User: The target is Protein PHLOEM PROTEIN 2-LIKE A1 from Triticinae: MGTALSRLCPCCFGSPAAPAATITERSTSTTSDKTQPERPTKKHWVDEKGNSCFMLLPRGLSIAWAEDPSYWAWLPPPPGEGSDGNAAGEEVAELKNVWSLEVNGKLELSQLTPGATYEVAFEVMLKQGCAGWQVPVDLQLELPGARAQGRKESMEKKARGQWLPLKVGDVEVEKGQQGGELVVTMSQDGGHWKSGLVVRGIRIAPKT

The starting antibody Fv, numbered sequentially along each chain, is: VH: EVQLVESGGGLVQPGGSLRLSCAASEFTFGQYYMSWVRQAPGKGLEWVSVISLRRFKYYADSVKGRFTISRDNSKNTLYLQMNSLRAEDTGVYYCARLDYSSFEYWGQGTLVTVSS VL: DIQMTQSPSSLSASVGDRVTITCQASQDIYSFLNWYQQKPGKAPKLLIFDTSSNHTGVPSRFSASGSGTDFTFTISSLQPEDIATYYCHQFSSHSFTFGQGTRLEIK

The predicted pose of the binder on its target:
């Protein structure tokens, strides 16, 4: 386990990254492309009740046209604004212009703590000067063997310049859940240009 | 360098079925919407279907209920299952990548002929 | 599906002529329209995207404009290599629709 940040964990191995309660996963395919540095894709920590909690980071999401710099900008997170502190190389995704928005995240259900009820939410910001948010976004949570949870989220009157949760739905994993993935989607299928949405990730943590 | 290569075309009787494939390379396939566009001999282009990154599928009215678009992102492959084929389905079927708003990259097409 | 009607269906023009092709949508598509060129035996090729923007490498003699339901594509000085069929294409909805095409010949 890590090093140097041993205030809560005295196991100092010389690899201090996040605080001992937070683990940052990184791309597993870095050996095939040396021009693509490893990027953080997911953060994991344990809350006060012993439940596993997650933030799916934008580099771990499937984002339509993410590779086109005309449509998405990949930026370091603003200093001091993250709720969990920022991992080295962590990025946010800023929408430059799209007419069709689609962002997907997934998490293996076996990683969730049985018995806890989890809230699933995108964490986003609408920048000052954003455009095209008079049409709602569609939010959907899919679970194996359960009804999909879907809702339309109005963006028009949301505060600009601050991080906001977009609640997608809830999930509870029963003891003995064998497998499968939850899939989380934010989409808006066109008809007008949209700009100025910043995606920080998808938080999957117990309801408070 | 985007490459799209269609296969699976051929001669089939009315009411028959075919499955088309499109092998994609030289881009991150799973981050693009993909489409089929067809063209009857001597006629214009007709959009057939588009698929989002994983689950949303849209079809032209002329093929709804008979055709199914799908993709396998682990194999970089787009599919079109065509059932209950009719003579008017005859044509060259192009695989095209949807570059946000436009079909910038096209395959060379695969011919489907529906006749008795 | 949104219907796209191109005019004319075909035309012949001389080298150096100004050529105009129009496309009319059955409902408001705002500015979500592209133009394609298809030469015989070839896959289509994107010329104009988002109503009026020339794709990379497309000569400046090609231009386009419009909004709402009425769109225009122009070749300012026709060249021999411009023999092709031209298509408009709307993308304002989940259904993408092409016009029926305009066959252009050189006389």
């Amino acid at each position: 386990m890590g090093t140097a940040l041993s205030r809560l964990c005295p196991c100092c191995f010389g690899s201090p990254a996040a605080p001992a309660a937070t683990i940052t996963e990184r791309s597993t395919s870095t050996t095939s492309d040396k021009t693509q540095p490893e990027r953080p894709t997911k953060k994991h920590w344990v809350d006060e009740k012993g439940n596993s909690c997650f933030m799916l980071l934008p580099r771990g999401l499937s984002i339509a046209w993410a590779e086109d710099p005309s449509y998405w900008a990949w930026l370091p997170p603003p200093p001091g604004e993250g709720s969990d502190g920022n991992a080295a190389g962590e990025e946010v995704a800023e929408l430059k212009n799209v007419w069709s928005l689609e962002v997907n995240g997934k998490l293996e259900l076996s990683q969730l703590t049985p018995g806890a009820t989890y809230e699933v939410a995108f964490e986003v910001m609408l920048k000052q000067g954003c455009a095209g948010w008079q049409v709602p976004v569609d939010l959907q949570l899919e679970l194996p063997g359960a009804r999909a949870q879907g809702r339309k989220e109005s963006m028009e009157k949301k505060a600009r310049g601050q991080w906001l949760p977009l609640k997608v739905g809830d999930v509870e994993v029963e003891k003995g859940q064998q497998g499968g993935e939850l899939v989380v989607t934010m989409s808006q299928d066109g008809g007008h240009w949209k700009s100025g949405l910043v995606v920080r990730g998808i938080r999957i943590a117990p309801k408070t | 360098e985007v490459q799209l290569v269609e296969s699976g075309g051929g001669l089939v009787q009315p009411g028959g079925s075919l499955r088309l494939s499109c092998a994609a390379s030289e881009f991150t396939f799973g981050q693009y919407y993909m489409s089929w566009v067809r063209q009857a001999p001597g006629k214009g282009l007709e959009w057939v279907s588009v698929i989002s990154l994983r689950r949303f599928k849209y079809y032209a009215d002329s093929v709804k209920g008979r055709f199914t678009i799908s993709r396998d992102n682990s194999k970089n492959t787009l599919y079109l299952q065509m059932n209950s084929l009719r003579a008017e389905d005859t044509g060259v079927y192009y695989c095209a990548r949807l570059d946000y708003s436009s079909f910038e990259y096209w395959g060379q097409g695969t011919l489907v002929t529906v006749s008795s | 599906d949104i219907q796209m009607t191109q005019s004319p269906s075909s035309l012949s023009a001389s080298v150096g002529d100004r050529v105009t092709i129009t496309c009319q949508a059955s409902q408001d598509i705002y500015s979500f329209l592209n133009w394609y060129q298809q030469k015989p035996g070839k896959a289509p090729k994107l010329l104009i995207f988002d109503t009026s923007s020339n794709h990379t490498g497309v000569p400046s003699r090609f231009s386009a404009s419009g909004s709402g339901t009425d769109f225009t594509f122009t070749i300012s000085s026709l060249q021999p290599e411009d023999i092709a069929t031209y298509y408009c294409h709307q993308f304002s909805s989940h259904s993408f629709t092409f016009g029926q095409g305009t066959r252009l010949e050189i006389k």

Expert: Every structure and effect on binding described here comes from computation rather than experiment.

User: What does heavy-chain tyrosine 32 to serine do?

Expert: The tyrosine rests against target Trp65. The calculation strongly disfavors this swap. No reliable pose emerges, perhaps because serine is too small to cover the tryptophan ring.

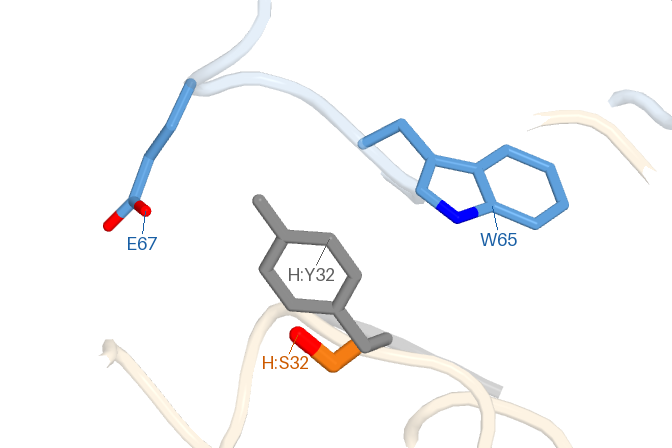
Heavy-chain tyrosine 32 to serine on the earlier pose, with the old side chain gray, the new orange, and target Trp65 and Glu67 blue. Throughout, dashed lines are the polar contacts of just the one model drawn; only those that persist from model to model count as bonds in the text.

User: And heavy-chain leucine 98 to methionine?

Expert: Leucine contacts target Trp65 and hydrogen-bonds to it through the backbone. Predicted affinity is much lower. The binding geometry becomes uncertain; branched leucine may fit better than flexible methionine.

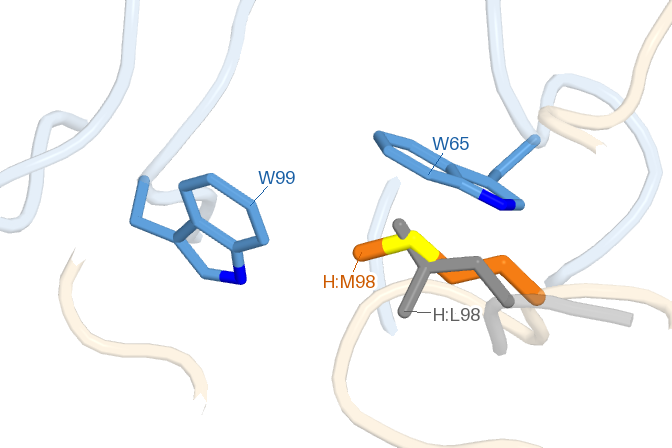
Heavy-chain leucine 98 to methionine, beside target Trp65 and Trp99.

User: What about light-chain phenylalanine 32 to proline?

Expert: The ring lies against target Gly191, His192 and Trp193. The swap is expected to help, and this candidate becomes the running best. Proline makes no consistent contact. Heavy-chain Tyr33 gains packing with target Ala64, Trp99 and Ser100 but loses its Glu102 hydrogen bond, while heavy-chain Arg55 loses its salt bridge to target Glu142. These shifts don't clearly explain the gain.

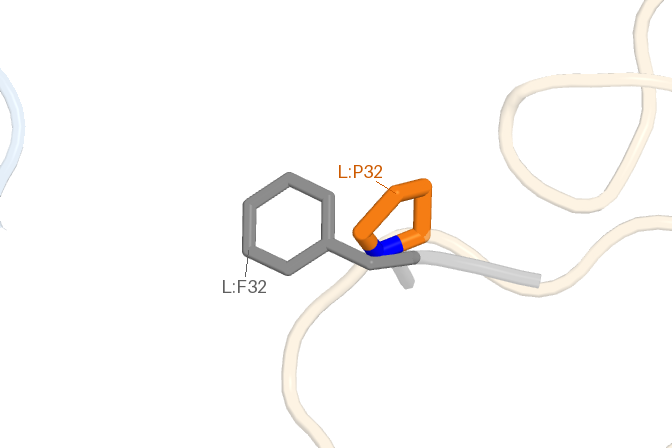
Light-chain phenylalanine 32 to proline, overlaid on the new pose.

User: Heavy-chain arginine 54 to serine?

Expert: Arginine pairs with target Glu142, touches Asn104 and Val183, and bonds through its backbone to Glu102. Predicted affinity falls sharply. Serine bonds only to target Glu102. Heavy-chain Arg55 takes over the salt bridge, so the lost reach and packing probably matter beyond charge alone.

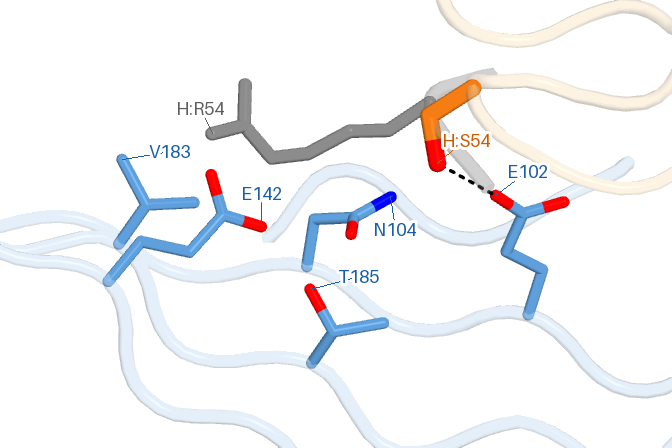
Heavy-chain arginine 54 to serine, with target Glu102, Asn104, Glu142 and Val183.

User: Heavy-chain tyrosine 33 to serine, together with serine 52 to asparagine?

Expert: The tyrosine contacts target Ala64, Trp65, Trp99 and Ser100; the serine hydrogen-bonds to target Glu102. This pair is expected to hurt badly. The antibody cannot be placed confidently. Losing the broad ring is a plausible cause, though neither swap is isolated.

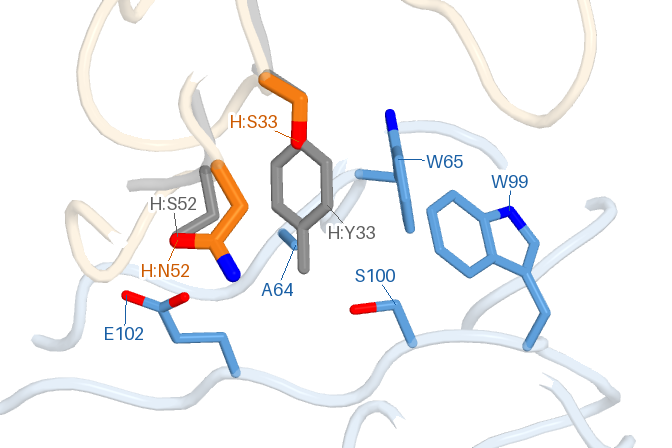
Heavy-chain tyrosine 33 to serine and serine 52 to asparagine on the earlier pose, near target Trp65, Trp99 and Glu102.

User: Heavy-chain serine 52 to leucine, with light-chain histidine 94 to arginine?

Expert: Serine hydrogen-bonds to target Glu102, and histidine to the backbone of target Asp189. The calculation heavily disfavors this candidate. It yields no dependable pose; either larger side chain might crowd a polar contact.

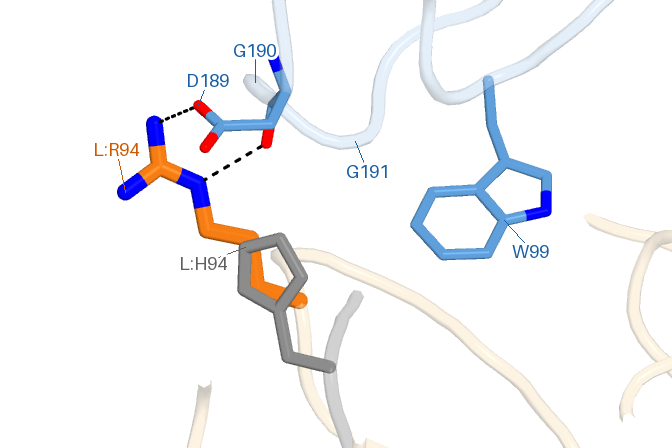
Light-chain histidine 94 to arginine, near target Trp99 and Asp189.

User: How about heavy-chain glutamine 31 to tyrosine and leucine 53 to asparagine?

Expert: Glutamine touches target Glu67 and shares a backbone hydrogen bond with Trp65. Leucine nestles against target Ser62, Ile63, Ala64 and Glu102. Predicted affinity is far lower. The pose is unresolved, possibly because polar asparagine replaces leucine's packing poorly, though either swap could contribute.

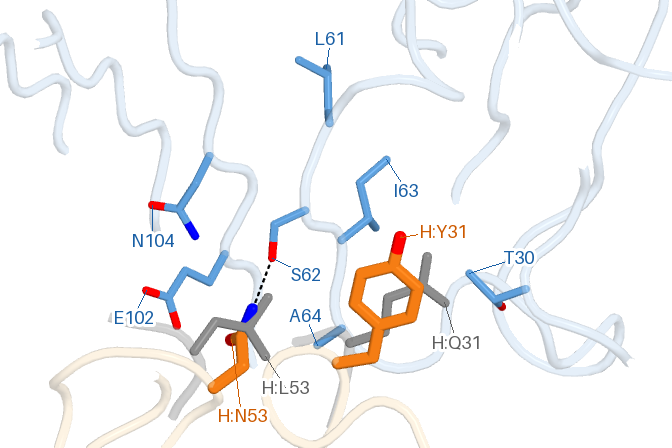
Heavy-chain glutamine 31 to tyrosine and leucine 53 to asparagine, with target Ser62, Ile63 and Ala64.

User: Heavy-chain arginine 55 to phenylalanine?

Expert: Arginine hydrogen-bonds to target Gln140 and Ser187 and contacts Glu102 and Thr185. The swap is expected to hurt considerably. Phenylalanine lies against target Gln140, Glu142 and Thr185 without those bonds, suggesting this polar patch needs more than packing.

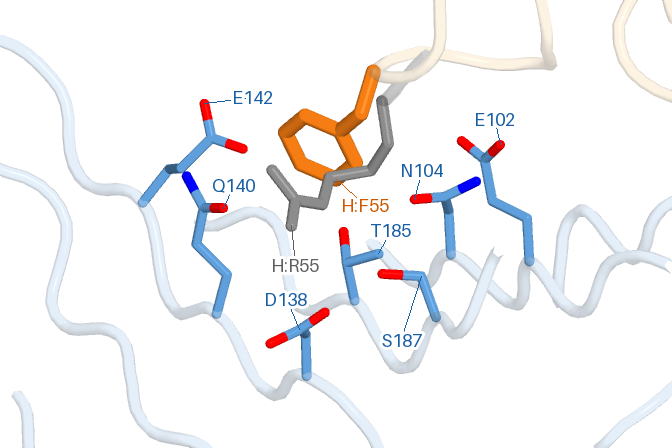
Heavy-chain arginine 55 to phenylalanine, facing target Gln140, Glu142 and Ser187.

User: Heavy-chain glutamine 31 to tyrosine, now with aspartate 99 to asparagine?

Expert: Glutamine meets target Trp65 and Glu67, while aspartate only grazes Trp65. The calculation favors the pair, making it the running best. Tyrosine keeps the backbone bond and spreads over target Ser62, Ala66 and Glu67; asparagine hydrogen-bonds to target Tyr71. Wider packing and less negative charge near an acidic loop may both help. This also casts suspicion on the earlier heavy-chain Leu53 swap.

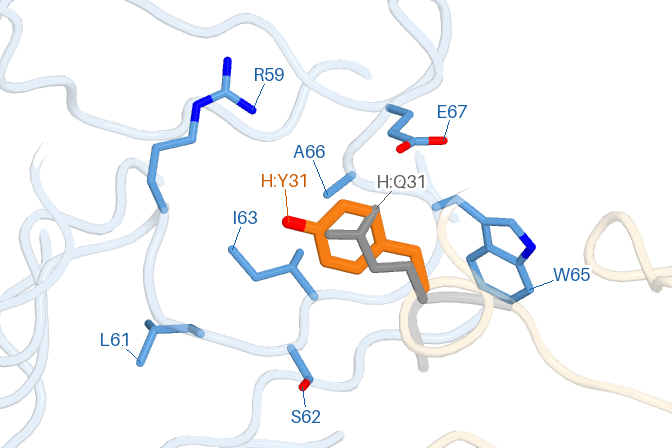
Heavy-chain glutamine 31 to tyrosine, beside target Ser62, Trp65, Ala66 and Glu67.

User: Heavy-chain leucine 53 to arginine, plus phenylalanine 56 to lysine?

Expert: Leucine covers target Ser62 through Ala64 and Glu102; phenylalanine brushes target Glu102 and Ser187. Predicted affinity drops steeply. No convincing pose remains. Added positive charge apparently cannot replace the hydrophobic side chains, even near a glutamate.

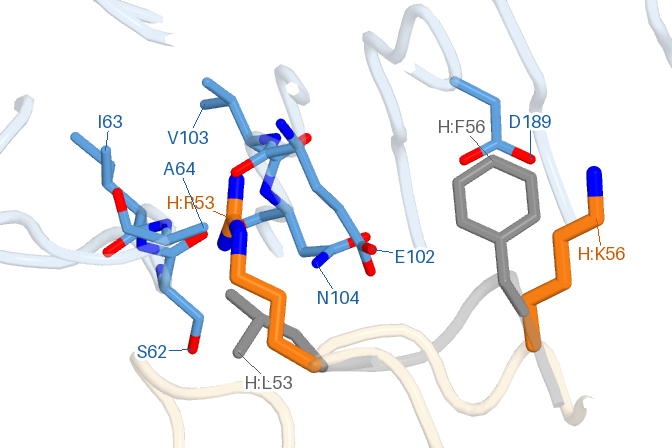
Heavy-chain leucine 53 to arginine and phenylalanine 56 to lysine on the earlier pose, near target Ile63 and Glu102.

User: Heavy-chain arginine 55 to serine and tyrosine 100 to glycine?

Expert: Arginine bonds to target Gln140, and tyrosine sits among target Trp65, Tyr71, Trp99 and Trp193. The calculation disfavors this candidate. Serine bonds to target Glu102 instead, and glycine offers only a backbone bond to target Trp99. Lost aromatic packing, the missing arginine bond, or both could be responsible.

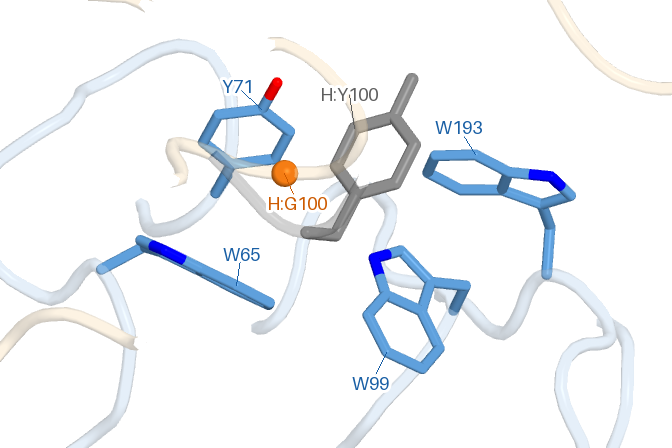
Heavy-chain tyrosine 100 to glycine, among target Trp65, Tyr71, Trp99 and Trp193.

User: Heavy-chain tyrosine 58 to tryptophan and tyrosine 100 to asparagine?

Expert: The first tyrosine hydrogen-bonds to target Asp189; the second occupies that aromatic cluster. Predicted affinity is higher, and both swaps join the running best. Tryptophan only skims target Asp189, while asparagine contacts target Tyr71, Val98, Trp99 and Trp193 and bonds to Trp99's backbone. Heavy-chain Asn99 also gains contacts with target Trp65 and Asp68. The loop may fit better, but neither swap earns sole credit.

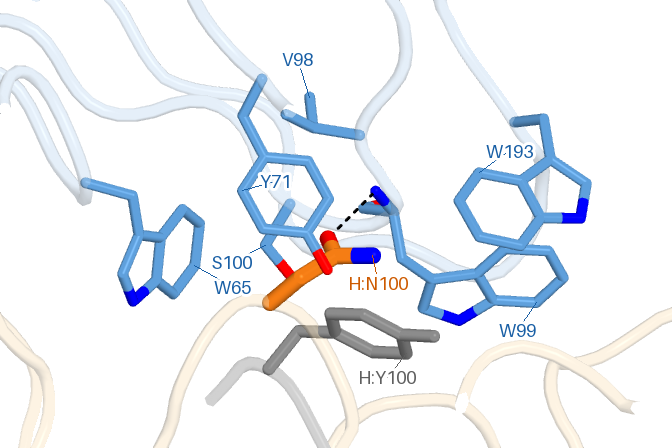
Heavy-chain tyrosine 100 to asparagine, with target Tyr71, Val98, Trp99 and Trp193.

User: What of heavy-chain serine 101 to threonine with light-chain phenylalanine 91 to glutamate?

Expert: Serine has no regular partner, and phenylalanine leans on target Trp99. Predicted affinity is about the same, so the running best stays. Threonine now touches target Trp99 and glutamate hydrogen-bonds to it, perhaps offsetting the lost ring.

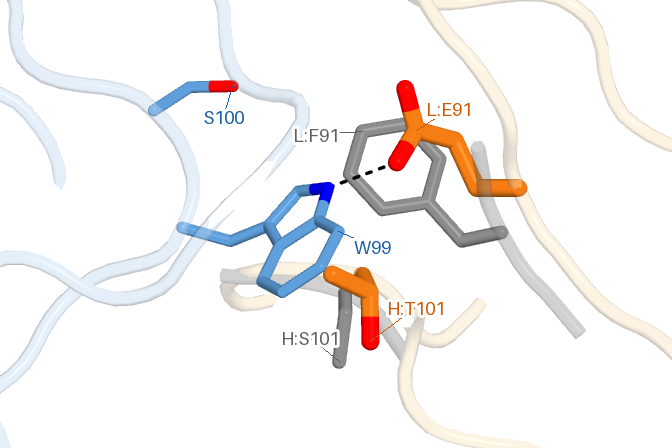
Heavy-chain serine 101 to threonine and light-chain phenylalanine 91 to glutamate, by target Trp99 and Ser100.

User: Light-chain histidine 94 to asparagine?

Expert: Histidine touches target Asp189 and bonds to its backbone. The calculation is essentially indifferent, and the swap is not kept. Asparagine scarcely reaches that aspartate, suggesting the bond contributes little.

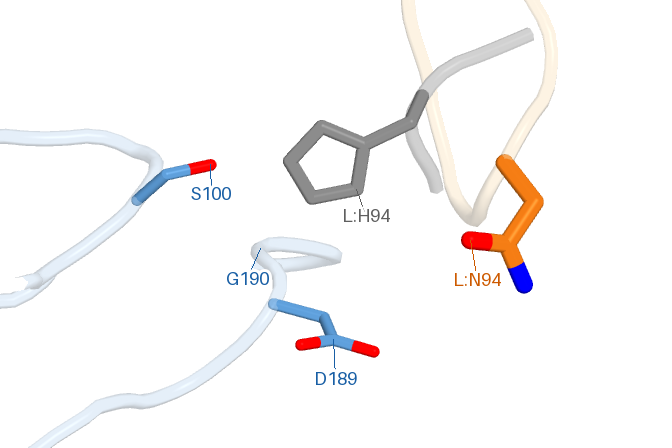
Light-chain histidine 94 to asparagine, near target Asp189 and Gly190.

User: That same swap with light-chain isoleucine 29 to asparagine?

Expert: Isoleucine has no lasting target contact; histidine engages target Asp189. The pair is expected to make little difference and is left out. Neither asparagine makes firm contact, though heavy-chain Trp58 settles against target Asp189, possibly compensating.

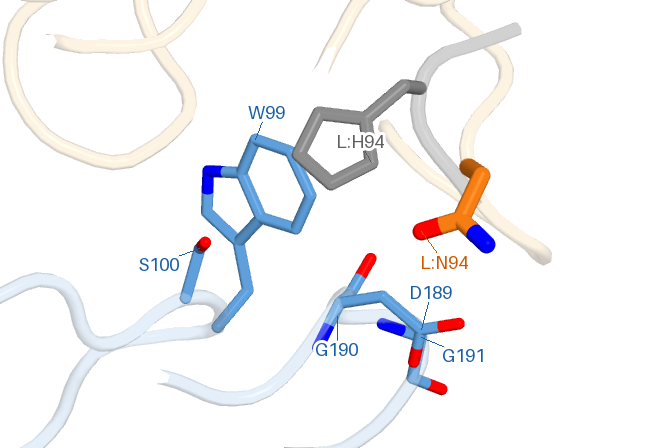
Light-chain histidine 94 to asparagine, with target Trp99, Asp189 and Gly191.

User: Light-chain tyrosine 30 to glycine and phenylalanine 91 to glutamate?

Expert: Tyrosine lightly brushes target Trp99 and Trp193, and phenylalanine rests on Trp99. Predicted affinity hardly moves, leaving the running best in place. Glycine's backbone bonds to target Trp193 and glutamate lies against target Trp99, which may balance the missing rings.

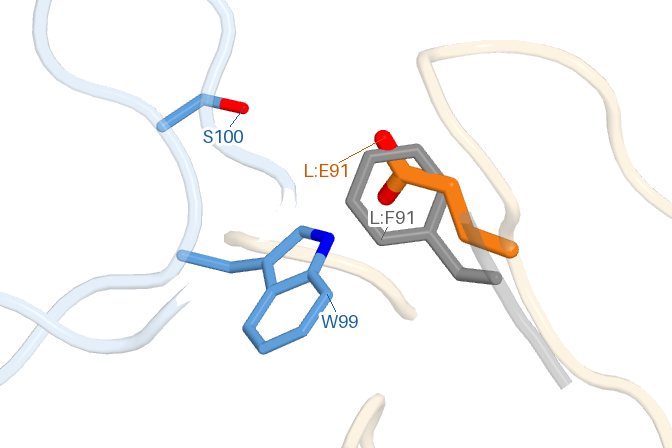
Light-chain phenylalanine 91 to glutamate, beside target Trp99 and Ser100.

User: Light-chain tyrosine 30 to glycine with serine 53 to threonine?

Expert: Tyrosine grazes target Trp99 and Trp193, while serine makes no stable contact. The calculation shows no clear preference, and neither swap is kept. Glycine just reaches target Trp99 and threonine stays unengaged, so both positions seem peripheral.

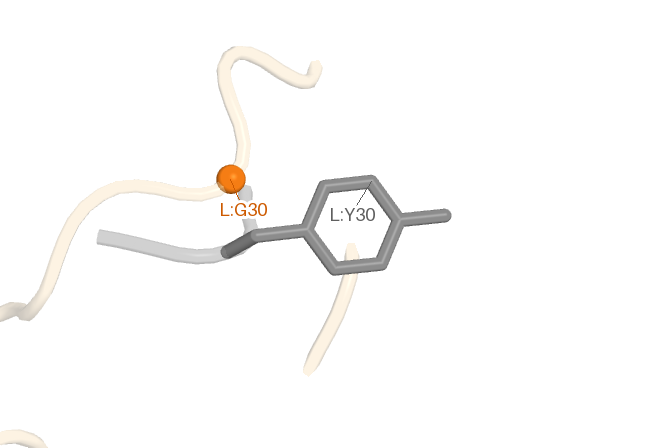
Light-chain tyrosine 30 to glycine, with no target residue close enough to show.

User: Which candidate is best overall, and what does this target want?

Expert: The best combines light-chain phenylalanine 32 to proline with heavy-chain glutamine 31 to tyrosine, tyrosine 58 to tryptophan, aspartate 99 to asparagine and tyrosine 100 to asparagine. Its predicted affinity is far higher than the starting design's, and its interface is confidently modelled.

Its sequence is: VH: EVQLVESGGGLVQPGGSLRLSCAASEFTFGYYYMSWVRQAPGKGLEWVSVISLRRFKWYADSVKGRFTISRDNSKNTLYLQMNSLRAEDTGVYYCARLNNSSFEYWGQGTLVTVSS VL: DIQMTQSPSSLSASVGDRVTITCQASQDIYSPLNWYQQKPGKAPKLLIFDTSSNHTGVPSRFSASGSGTDFTFTISSLQPEDIATYYCHQFSSHSFTFGQGTRLEIK

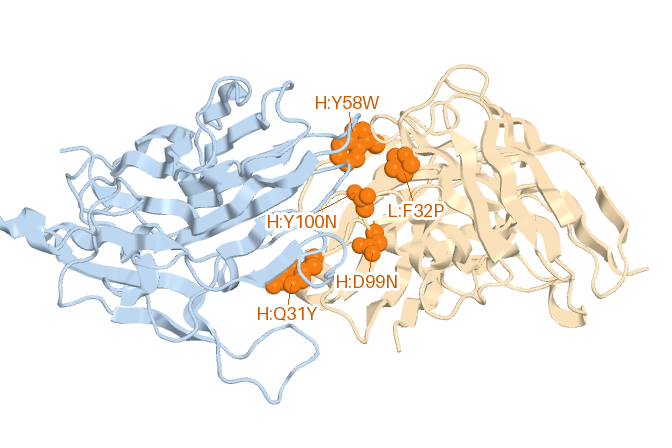
The final complex, with the target pale blue, the antibody pale orange and changed side chains as orange spheres.

The predictions favor an interface carried mainly by the heavy chain. Around target Ser62 through Glu67, they prefer aromatic or branched hydrophobic side chains: heavy-chain Tyr31, Tyr32, Tyr33, Leu53 and Leu98. The polar strands bearing target Glu102, Gln140 and Glu142 suit long, positive hydrogen-bond donors, namely heavy-chain Arg54 and Arg55. The target's aromatic cluster accommodates neutral amides at heavy-chain 99 and 100, although each arrives alongside another swap.

On the light chain, proline is favored over phenylalanine at 32, and several swaps at 29, 30, 53, 91 and 94 are tolerated. The predictions argue against shrinking heavy-chain Tyr32 or Arg54 to serine, replacing heavy-chain Arg55 with phenylalanine, or exchanging heavy-chain Leu98 even for methionine. Paired swaps also caution against enlarging heavy-chain Ser52, making heavy-chain 53 polar or charged, and leaving very small residues at heavy-chain 33 or 100.